# Reading a MoaE Binder Interface, Mutation by Mutation

The surface that the binder covers on its target, the archaeal molybdenum cofactor biosynthesis protein MoaE, has three parts: a strand with an exposed tryptophan, loops on either side of it, and helices rich in lysine and arginine. The binder is a 91-residue helical minibinder.

Target sequence: MIALRRTRIDVEAVLDTVRRQDAGAVAVFLGTVRADPGVRALDYEVFGPMARAKLREVADAARARFGVLAMSIVHRLGHVPLGEDAVVIACSAPHRAAAFEACAWTMDEVKRIVPIWKSELPPSPAKARARKRRKDRAGPRRPRASPPRRG

Starting binder sequence: SEESEKLKKLIEKIIKLLEKLKKVAQEEDQEKKFKILQKVKNIVQKEIKDIEDRNEIFQIVRQGLYPSKGHYNKKAIEKAIKELKELKKEQ

Predicted structure:
């Protein structure tokens, strides 16, 4: 399953997509929104068709590189609140080493090549710009001195 | 300051990349446009460290990035470039 979702990711449903009778292992990575200073949520956005194409490319490469049986990558778009999952990667393999390696490698590749943009919320763009301006109005500017008068 | 000069240089790099995107905005080849956009994304998300600067620049840049049928809007890209030039002067 390669998906971009605007709603909360159903992790159990994603896991179900990779379960196989010939798999001895399932590995899962949950990328969650954590409480960092100044960050209360993340917003994820894509511009054009390349995000899904690159997710599929990463999943195909993981299968070829590690010999996994099934791979699913689900990334959430839009507003993702604190503590919720922004991305779920699940893969299955005959044995645990391949499953863990593929899962970790896949997350690194998603970050490297998949064009999903994020921004920290809540930024205050209008209020932040007002604070970045010099205090031209709050403090007196040095007035331009007139040149000395000549008699 | 050092931080102000570094930010000006990063804004200049974004402007140059958006000028390139504008030139190829109507081409069918999506990979060329993708490569330009990834370079812009790396600057905005990795190289600009201050959260407020990052968000401000992203809001300007995103104006030019909404595609229609795989093509980018040249006028929207131009508007983003003009706003970035103004922001650069304010640094």
């Amino acid at each position: 399953m390669i998906a971009l979702r605007r709603t909360r990711i159903d992790v159990e449903a994603v896991l179900d997509t990779v379960r196989r009778q010939d798999a001895g292992a399932v590995a899962v990575f949950l990328g969650t929104v954590r409480a960092d200073p100044g960050v209360r949520a993340l917003d994820y956005e894509v511009f054009g068709p390349m995000a899904r194409a690159k997710l599929r490319e990463v999943a195909d490469a993981a299968r070829a590189r590690f010999g996994v049986l099934a791979m699913s990558i689900v990334h959430r778009l839009g507003h993702v609140p604190l503590g919720e999952d922004a991305v779920v990667i699940a893969c299955s393999a005959p044995h645990r080493a391949a499953a863990f390696e593929a899962c970790a490698w896949t997350m690194d590749e998603v970050k490297r090549i998949v064009p999903i943009w994020k921004s920290e919320l809540p930024p205050s763009p209008a209020k932040a710009r007002a604070r970045k301006r010099r205090k031209d109005r709050a403090g007196p500017r040095r007035p331009r001195a007139s040149p000395p008068r000549r008699g | 300051s050092e931080e102000s000069e570094k930010l000006k240089k990063l804004i200049e790099k974004i402007i140059k990349l958006l000028e390139k995107l504008k030139k190829v905005a109507q081409e069918e080849d999506q990979e060329k446009k993708f490569k330009i956009l990834q370079k812009v994304k790396n600057i905005v998300q990795k190289e600009i460290k201050d959260i407020e600067d990052r968000n401000e620049i992203f809001q300007i840049v995103r104006q030019g990035l909404y595609p229609s049928k795989g093509h980018y809007n040249k006028k929207a890209i131009e508007k983003a470039i003009k706003e970035l030039k103004e922001l650069k002067k304010e640094q």

On the target, Trp117 lies at the centre, with Phe47 and Gly48 in a loop to one side and Pro115 and Ile116 in another loop. Glu120 continues the strand, and Arg131 belongs to the basic helical region. The binder's helices 2 and 3 and the loop after helix 3 cover this surface.

No binder described here has been made or tested; structures and outcomes alike are computed. Each candidate is compared with the parent sequence, meaning the best design so far.

## 1. N55Q/P67Q

Problem: The candidate joins N55Q, in helix 3, with P67Q, in the loop that follows. Does computed binding go up or down?

Solution: Computed binding goes up, and both mutations enter the parent sequence. Asn55 hydrogen-bonds to the backbone of target Glu120, whereas Gln55 is only loosely in contact with the strand. Residue 67 rests on target Phe47 and Gly48 before and after. As the pose shifts, binder Lys41 gains hydrogen bonds to the backbone of target Val114 and Ile116, while Glu52 loses its salt bridge to target Arg131. The new Lys41 bonds may explain the gain, but the two mutations cannot be credited separately.

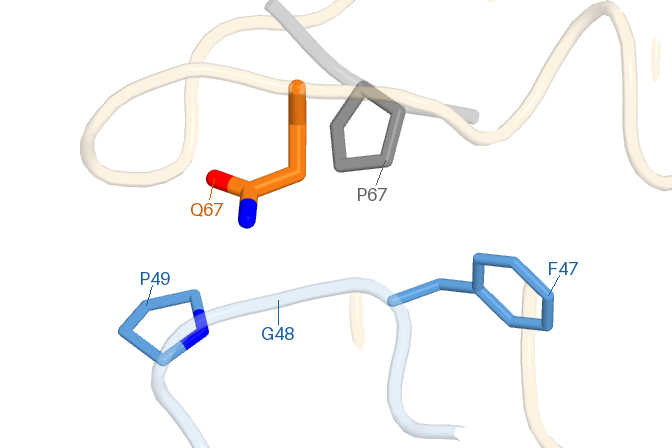
Close-up of P67Q, with the old side chain in gray, the new one in orange, and target Phe47, Gly48 and Pro49 in blue. Only one of the repeated predictions is pictured each time, with dashes for its possible hydrogen bonds; a bond that most other predictions lack is treated as absent in the text.

## 2. Q38T

Problem: Gln38 sits in helix 2, facing the target. What does the shorter Thr do here?

Solution: Computed binding goes down by a large margin, so the parent sequence stands. Gln38 lies against target Pro115; Thr38 touches Ile113 instead. The pose shifts, and binder Lys41 loses its hydrogen bond to the backbone of target Ile116. Threonine's shorter reach probably suits this spacing less well.

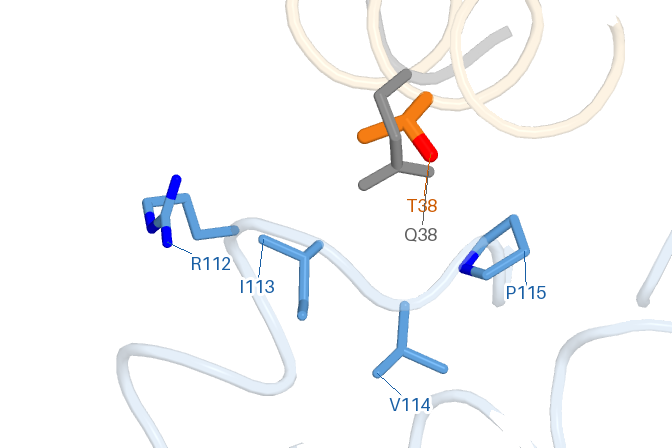
Close-up of Q38T with target Arg112, Ile113, Val114 and Pro115.

## 3. R54H

Problem: Arg54 is in helix 3, near the target's strand. Can His take its place?

Solution: It costs a great deal: computed binding goes far down, and Arg54 stays. In the parent sequence, Arg54 forms a salt bridge with target Glu120. The model of the His54 candidate is too uncertain for its contacts to be read. A likely reason for the drop is that histidine is shorter and often uncharged, making it a weaker partner for an acidic residue.

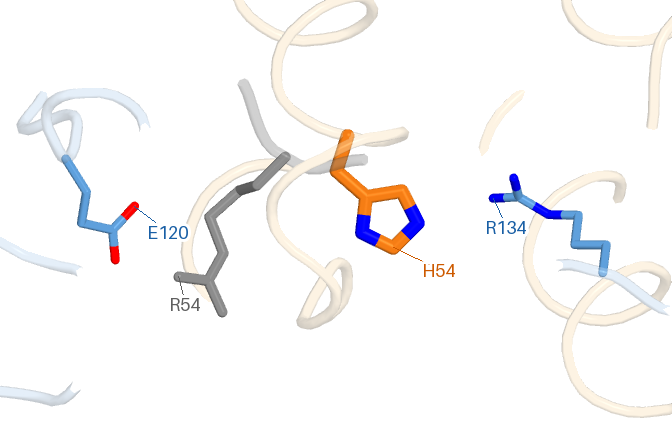
Close-up of R54H, the variant laid onto the earlier design's pose, with target Glu120 and Arg134.

## 4. F58N

Problem: Phe58 lies in the middle of helix 3, over the target's strand. What follows when this aromatic residue becomes a small polar one?

Solution: Computed binding goes up by a large margin, and F58N joins the parent sequence. Phe58 packs against target Phe47, Trp117 and Ser119. Asn58 gives up Phe47 but still packs on Trp117 and Ser119, and adds hydrogen bonds to both. The pose shifts: binder Glu52 regains its salt bridge to target Arg131, and Gln55 now hydrogen-bonds to the backbone of Gly38. Binder Gln45 loses its packing on Trp117. The likely advantage is that a polar side chain can pair with polar groups that phenylalanine leaves unanswered.

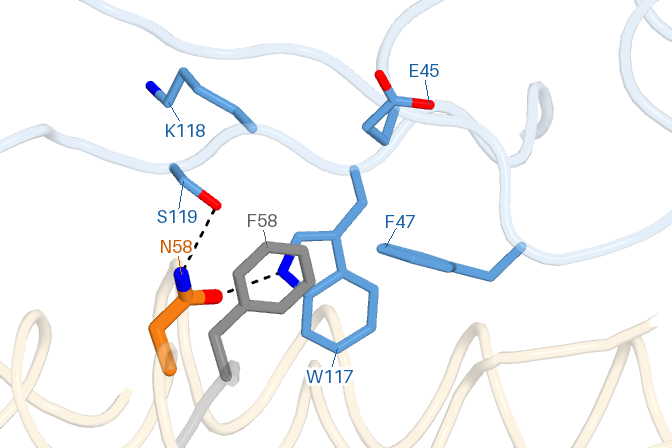
Close-up of F58N with target Glu45, Phe47, Trp117, Lys118 and Ser119.

## 5. R62D/L65R

Problem: Arg62 and Leu65 are close together near the end of helix 3. The candidate makes the first acidic and the second basic. How does it fare?

Solution: Far worse than the parent sequence, which is kept. Arg62 forms a salt bridge with target Asp43, hydrogen-bonds to Ser119, and packs on Phe47 and Trp117; Asp62 keeps only loose contact with Trp117 and Ser119. Leu65 packs on Phe47 and Trp117, of which Arg65 keeps only Trp117. An acidic residue facing target Asp43 should be repelled, which may account for part of the loss, though the pair is not separated here.

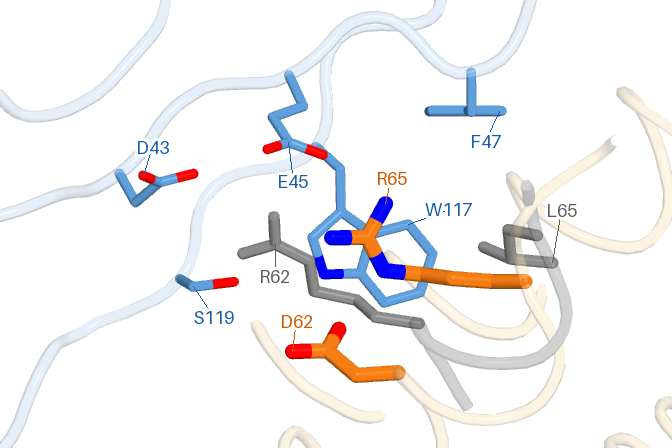
Close-up of R62D/L65R with target Asp43, Glu45, Phe47, Trp117 and Ser119.

## 6. E3Y/D50S

Problem: Glu3 is in helix 1 and Asp50 in the loop before helix 3. Can this pair of mutations matter?

Solution: It can, since computed binding goes down and the parent sequence is unchanged. Neither position has a steady target contact before or after, so the effect appears indirect. The pose shifts, and three contacts made by other binder residues disappear: Ile51 with target Glu120, the Glu52 salt bridge with Arg131, and Gln67 with Gly48. Which mutation is responsible remains open.

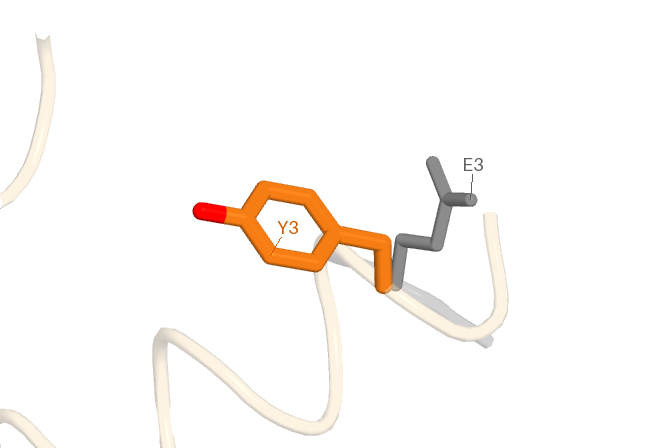
Close-up of E3Y, the old binder laid onto the new pose, with no target residue close enough to be drawn.

## 7. Y72L

Problem: Tyr72 is in the loop after helix 3. Is a greasy side chain without the ring or hydroxyl enough?

Solution: Computed binding goes far down, and Tyr72 is retained. Tyr72 packs on target Phe47 and hydrogen-bonds to its backbone; Leu72 has no steady target contact. Binder Arg62 gains packing on target Glu45, which evidently does not compensate. Leucine cannot make the side-chain hydrogen bond, a probable part of the loss.

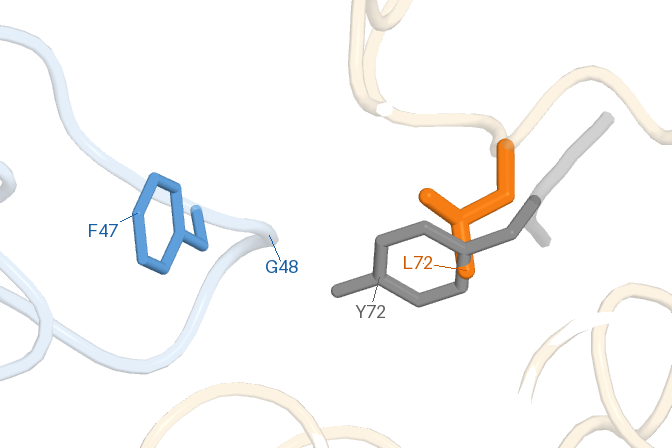
Close-up of Y72L with target Phe47 and Gly48.

## 8. Y72E

Problem: The same loop position now receives Glu, which is polar and charged. Does that serve better?

Solution: No, computed binding again goes down by a large margin, leaving the parent sequence as it was. Like leucine, Glu72 makes no steady target contact, so both the packing on target Phe47 and the hydrogen bond to its backbone are gone. Binder Gln67 also loses its packing on Phe47. Glutamate lacks an aromatic ring to set against phenylalanine, which probably contributes.

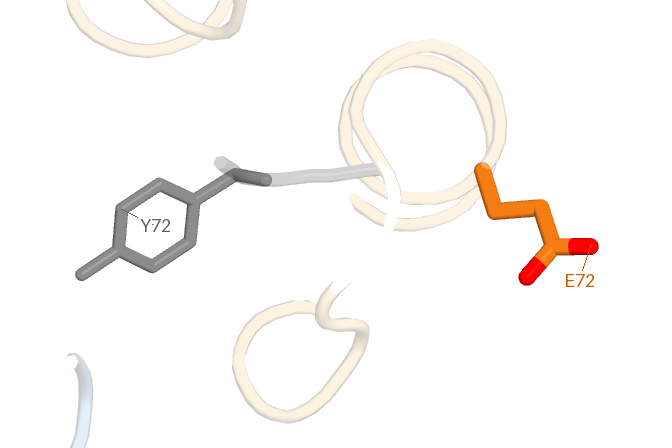
Close-up of Y72E, the old binder laid onto the new pose, with no target residue close enough to be drawn.

## 9. K41E

Problem: Lys41 is in helix 2, beside the loop that leads to the target's tryptophan. What happens when its charge is reversed?

Solution: There is a large fall in computed binding, and Lys41 stays. Lys41 hydrogen-bonds to the backbone of target Val114 and Ile116 and packs on Trp117. Glu41 keeps the packing but neither hydrogen bond. Asn58 gains a hydrogen bond to the backbone of target Lys118, yet the total still suffers. The two lost bonds are the most plausible cause.

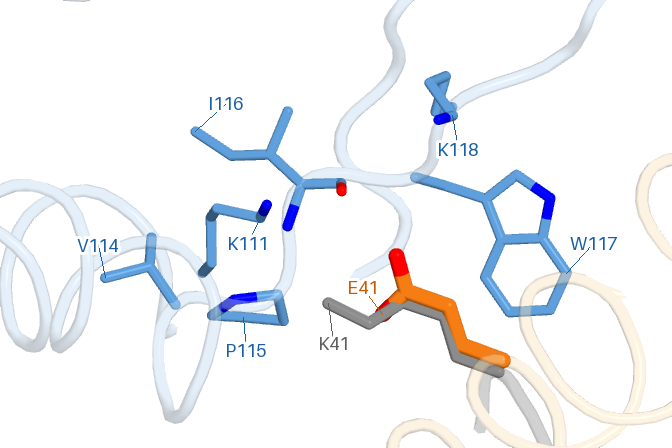
Close-up of K41E with target Lys111, Val114, Pro115, Ile116, Trp117 and Lys118.

## 10. Q67S

Problem: Gln67 is in the loop after helix 3. Does a much smaller polar residue change the result?

Solution: Computed binding stays about level, so the parent sequence is kept. Gln67 packs on target Phe47 and Gly48; Ser67 instead hydrogen-bonds to the backbone of Gly48. Binder Tyr72 loses its packing on Phe47 but not its hydrogen bond there. One polar contact seems to offset the lost packing.

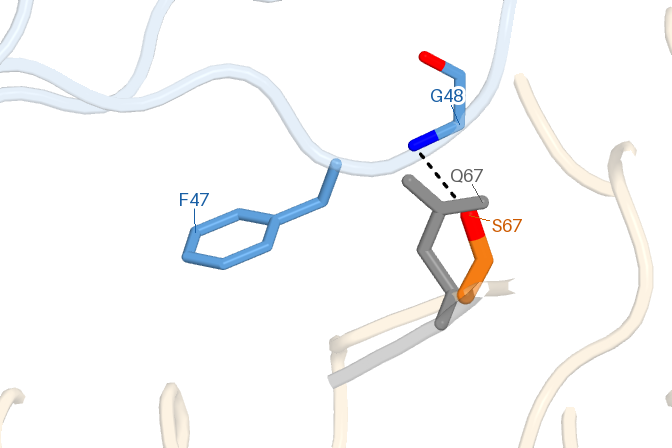
Close-up of Q67S with target Phe47 and Gly48.

## 11. R62V/L65M

Problem: The two neighbours near the end of helix 3 change again, this time to Val and Met, both hydrophobic. Which way does computed binding move?

Solution: Hardly at all, and the parent sequence is retained. Val62 loses the salt bridge to target Asp43, the hydrogen bond to Ser119 and the packing on Phe47, but still packs on Trp117. Met65 keeps Leu65's packing on both Phe47 and Trp117. The pose shifts, and binder Phe34 and Leu37 now reach Phe47. Hydrophobic contact may be making up for the lost polar contacts.

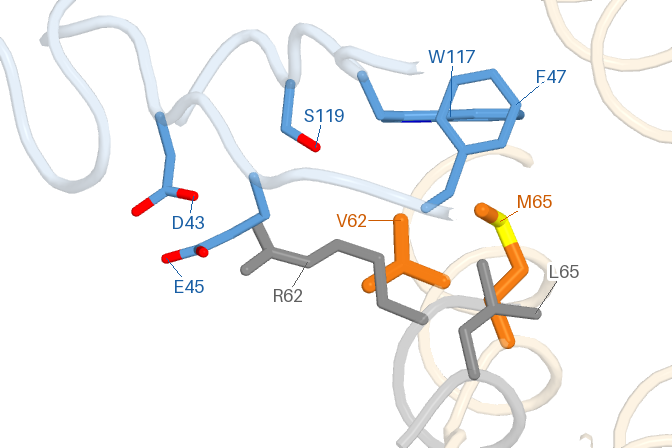
Close-up of R62V/L65M with target Asp43, Glu45, Phe47, Trp117 and Ser119.

## 12. R62S

Problem: Here Arg62 alone changes, to the small polar Ser. Is that tolerated?

Solution: Computed binding goes down, and Arg62 remains. Ser62 has no steady target contact, so the salt bridge, hydrogen bond and packing all vanish. Binder Leu37 and Lys41 gain packing on target Phe47, while Leu65 and Gln67 lose theirs. Serine is probably too small to replace either the charge or the bulk of arginine.

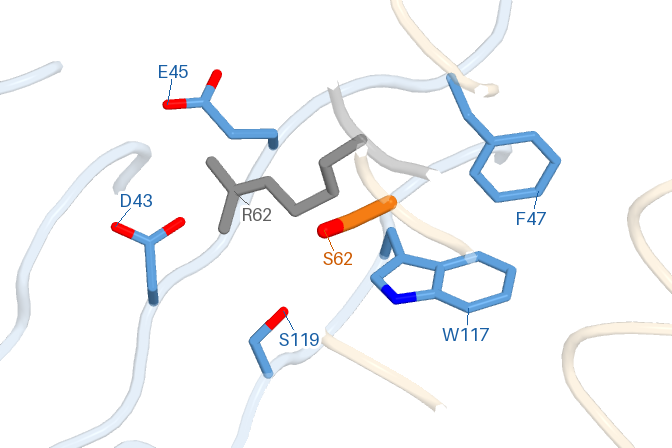
Close-up of R62S with target Asp43, Glu45, Phe47, Trp117 and Ser119.

## 13. L65N/Q67R

Problem: The candidate puts Asn at position 65 in helix 3 and Arg at position 67 in the loop. What is the combined effect?

Solution: A large drop in computed binding, so neither is carried forward. Asn65 loses Leu65's packing on target Phe47 and Trp117 and has no steady contact of its own. Arg67 comes only loosely near the loop around Phe47. The pose shifts, moving binder Phe34 from target Lys54 towards Phe47, Gly48 and Pro49. Asparagine is a poor hydrophobic substitute for leucine, a likely factor, but Q67R may also contribute.

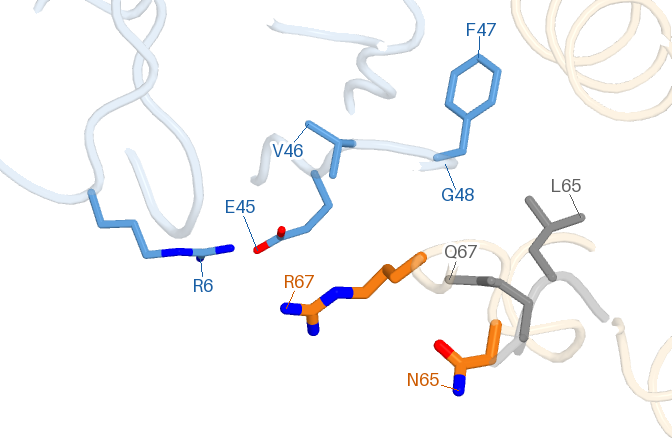
Close-up of L65N/Q67R, the old binder laid onto the new pose, with target Arg6, Glu45, Val46, Phe47 and Gly48.

## 14. I51M

Problem: Ile51 sits at the start of helix 3. Does the longer, more flexible Met suit this place?

Solution: Computed binding goes down, and Ile51 stays. Ile51 packs on target Glu120; Met51 packs on Gly38 instead. Binder Gln30 also loses its packing on target Met50. These small exchanges do not clearly explain the result.

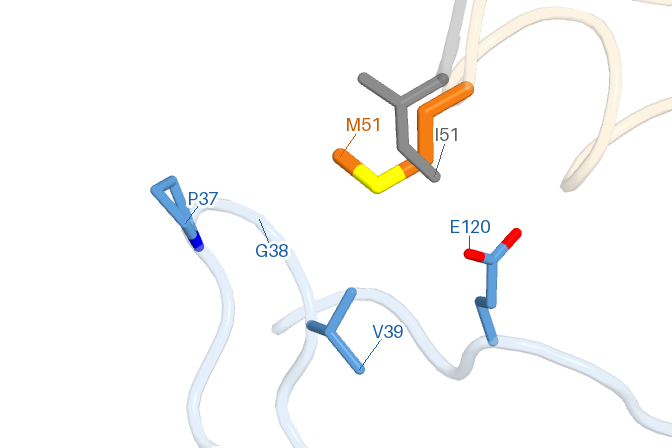
Close-up of I51M with target Pro37, Gly38, Val39 and Glu120.

## 15. D50A

Problem: Asp50, in the loop before helix 3, becomes Ala. What does removing its charge do?

Solution: Computed binding goes down by a large margin, and Asp50 is kept. Neither Asp50 nor Ala50 has a steady target contact. Elsewhere, binder Glu52 loses its salt bridge to target Arg131, and Gln67 and Tyr72 lose their packing on Phe47. The effect therefore looks indirect, and the contacts do not show how it arises.

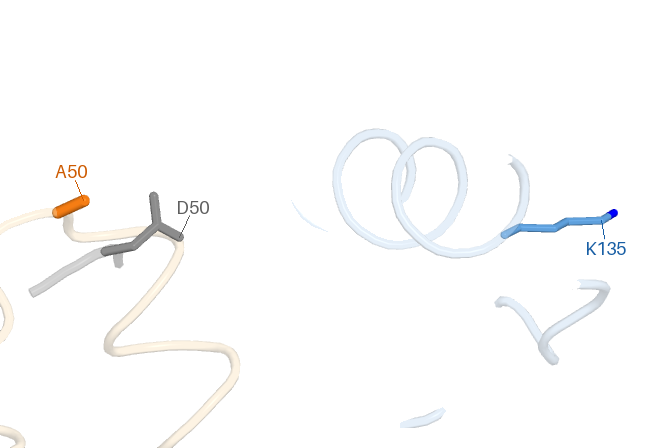
Close-up of D50A with target Lys135.

## 16. K41Y/I51W

Problem: Two aromatic residues arrive together, Tyr41 in helix 2 and Trp51 in helix 3. Do they improve the fit?

Solution: Computed binding goes far down, and the parent sequence holds. Tyr41 still packs on target Trp117 but loses Lys41's hydrogen bonds to the backbone of Val114 and Ile116. Trp51 hydrogen-bonds to target Glu120 and packs on Pro122. As the pose shifts, Glu52 loses its salt bridge to Arg131, and Gln55 its hydrogen bond to the backbone of Gly38. The added bulk may be disturbing these neighbours, though the mutations' shares are unknown.

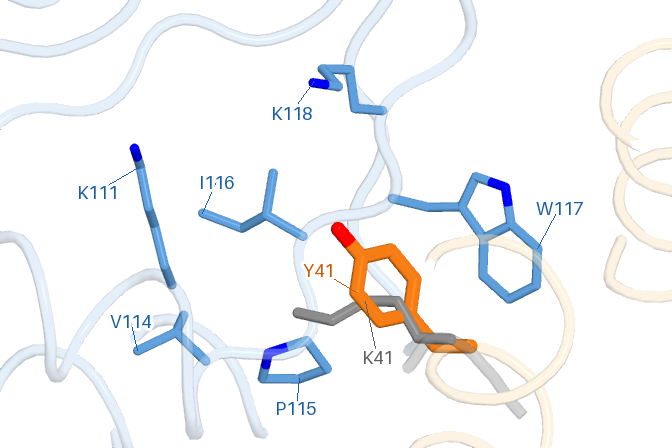
Close-up of K41Y with target Lys111, Val114, Pro115, Ile116, Trp117 and Lys118.

## 17. F34K/E56Q

Problem: Phe34 is in helix 2 and Glu56 in helix 3. The candidate makes the first basic and the second neutral. What is the outcome?

Solution: Much weaker computed binding, so the parent sequence stays. Phe34 packs on target Met50, Lys54 and Pro115, while Glu56 has no steady contact. The candidate's model is too uncertain to read new contacts. A lysine near target Lys54 would meet like charge and give up aromatic packing, a plausible cause, but E56Q is not tested alone.

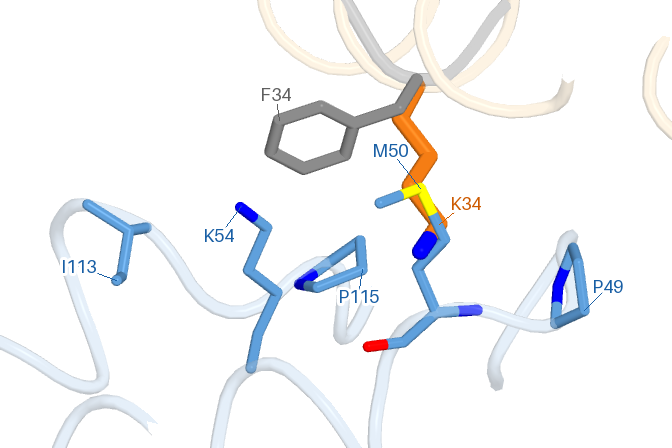
Close-up of F34K, the variant laid onto the earlier design's pose, with target Pro49, Met50, Lys54, Ile113 and Pro115.

## What this target wants from a binder

The best design overall is the candidate from trial 4, which carries N55Q, P67Q and F58N. Its computed binding is far above that of the starting design; whether it truly binds is unknown.

Final binder sequence: SEESEKLKKLIEKIIKLLEKLKKVAQEEDQEKKFKILQKVKNIVQKEIKDIEDRQEINQIVRQGLYQSKGHYNKKAIEKAIKELKELKKEQ

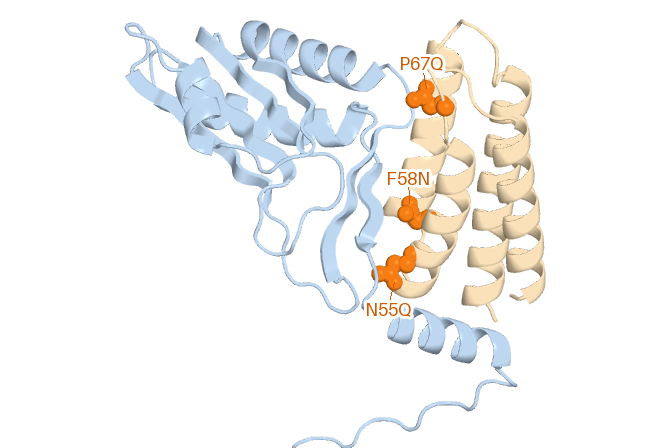
The whole final complex, with the target in pale blue, the binder in pale orange, and the side chains that differ from the start as orange spheres.

Around target Trp117, the predictions favor a polar Asn58 that both packs and hydrogen-bonds, with Lys41 held by the neighbouring backbone. Glu and Tyr at 41 both keep the tryptophan packing and lose those bonds, though Tyr is tried only alongside I51W. Position 65 favors a hydrophobic residue: Leu works, Met is tolerated beside R62V, and Asn and Arg appear only in losing pairs.

Near target Phe47, Tyr72 is favored for its ring and its hydrogen bond, since neither Leu nor Glu replaces it. Position 67 accepts Gln or Ser. Arg62 is favored over Ser, and Val is tolerated together with L65M; an acidic residue near target Asp43 looks unwise.

Towards the strand's end, Arg54 suits target Glu120, and Ile51 is preferred to Met. In helix 2, Gln38 is favored over Thr, and an aromatic Phe34 appears better than Lys, with doubt because E56Q came with it. Asp50 deserves keeping even though it touches nothing: Ala is much worse, and Ser falls short in a pair. The predictions thus advise against reversing charges, shortening side chains that reach the target, or adding aromatic bulk on the assumption that more contact means better binding.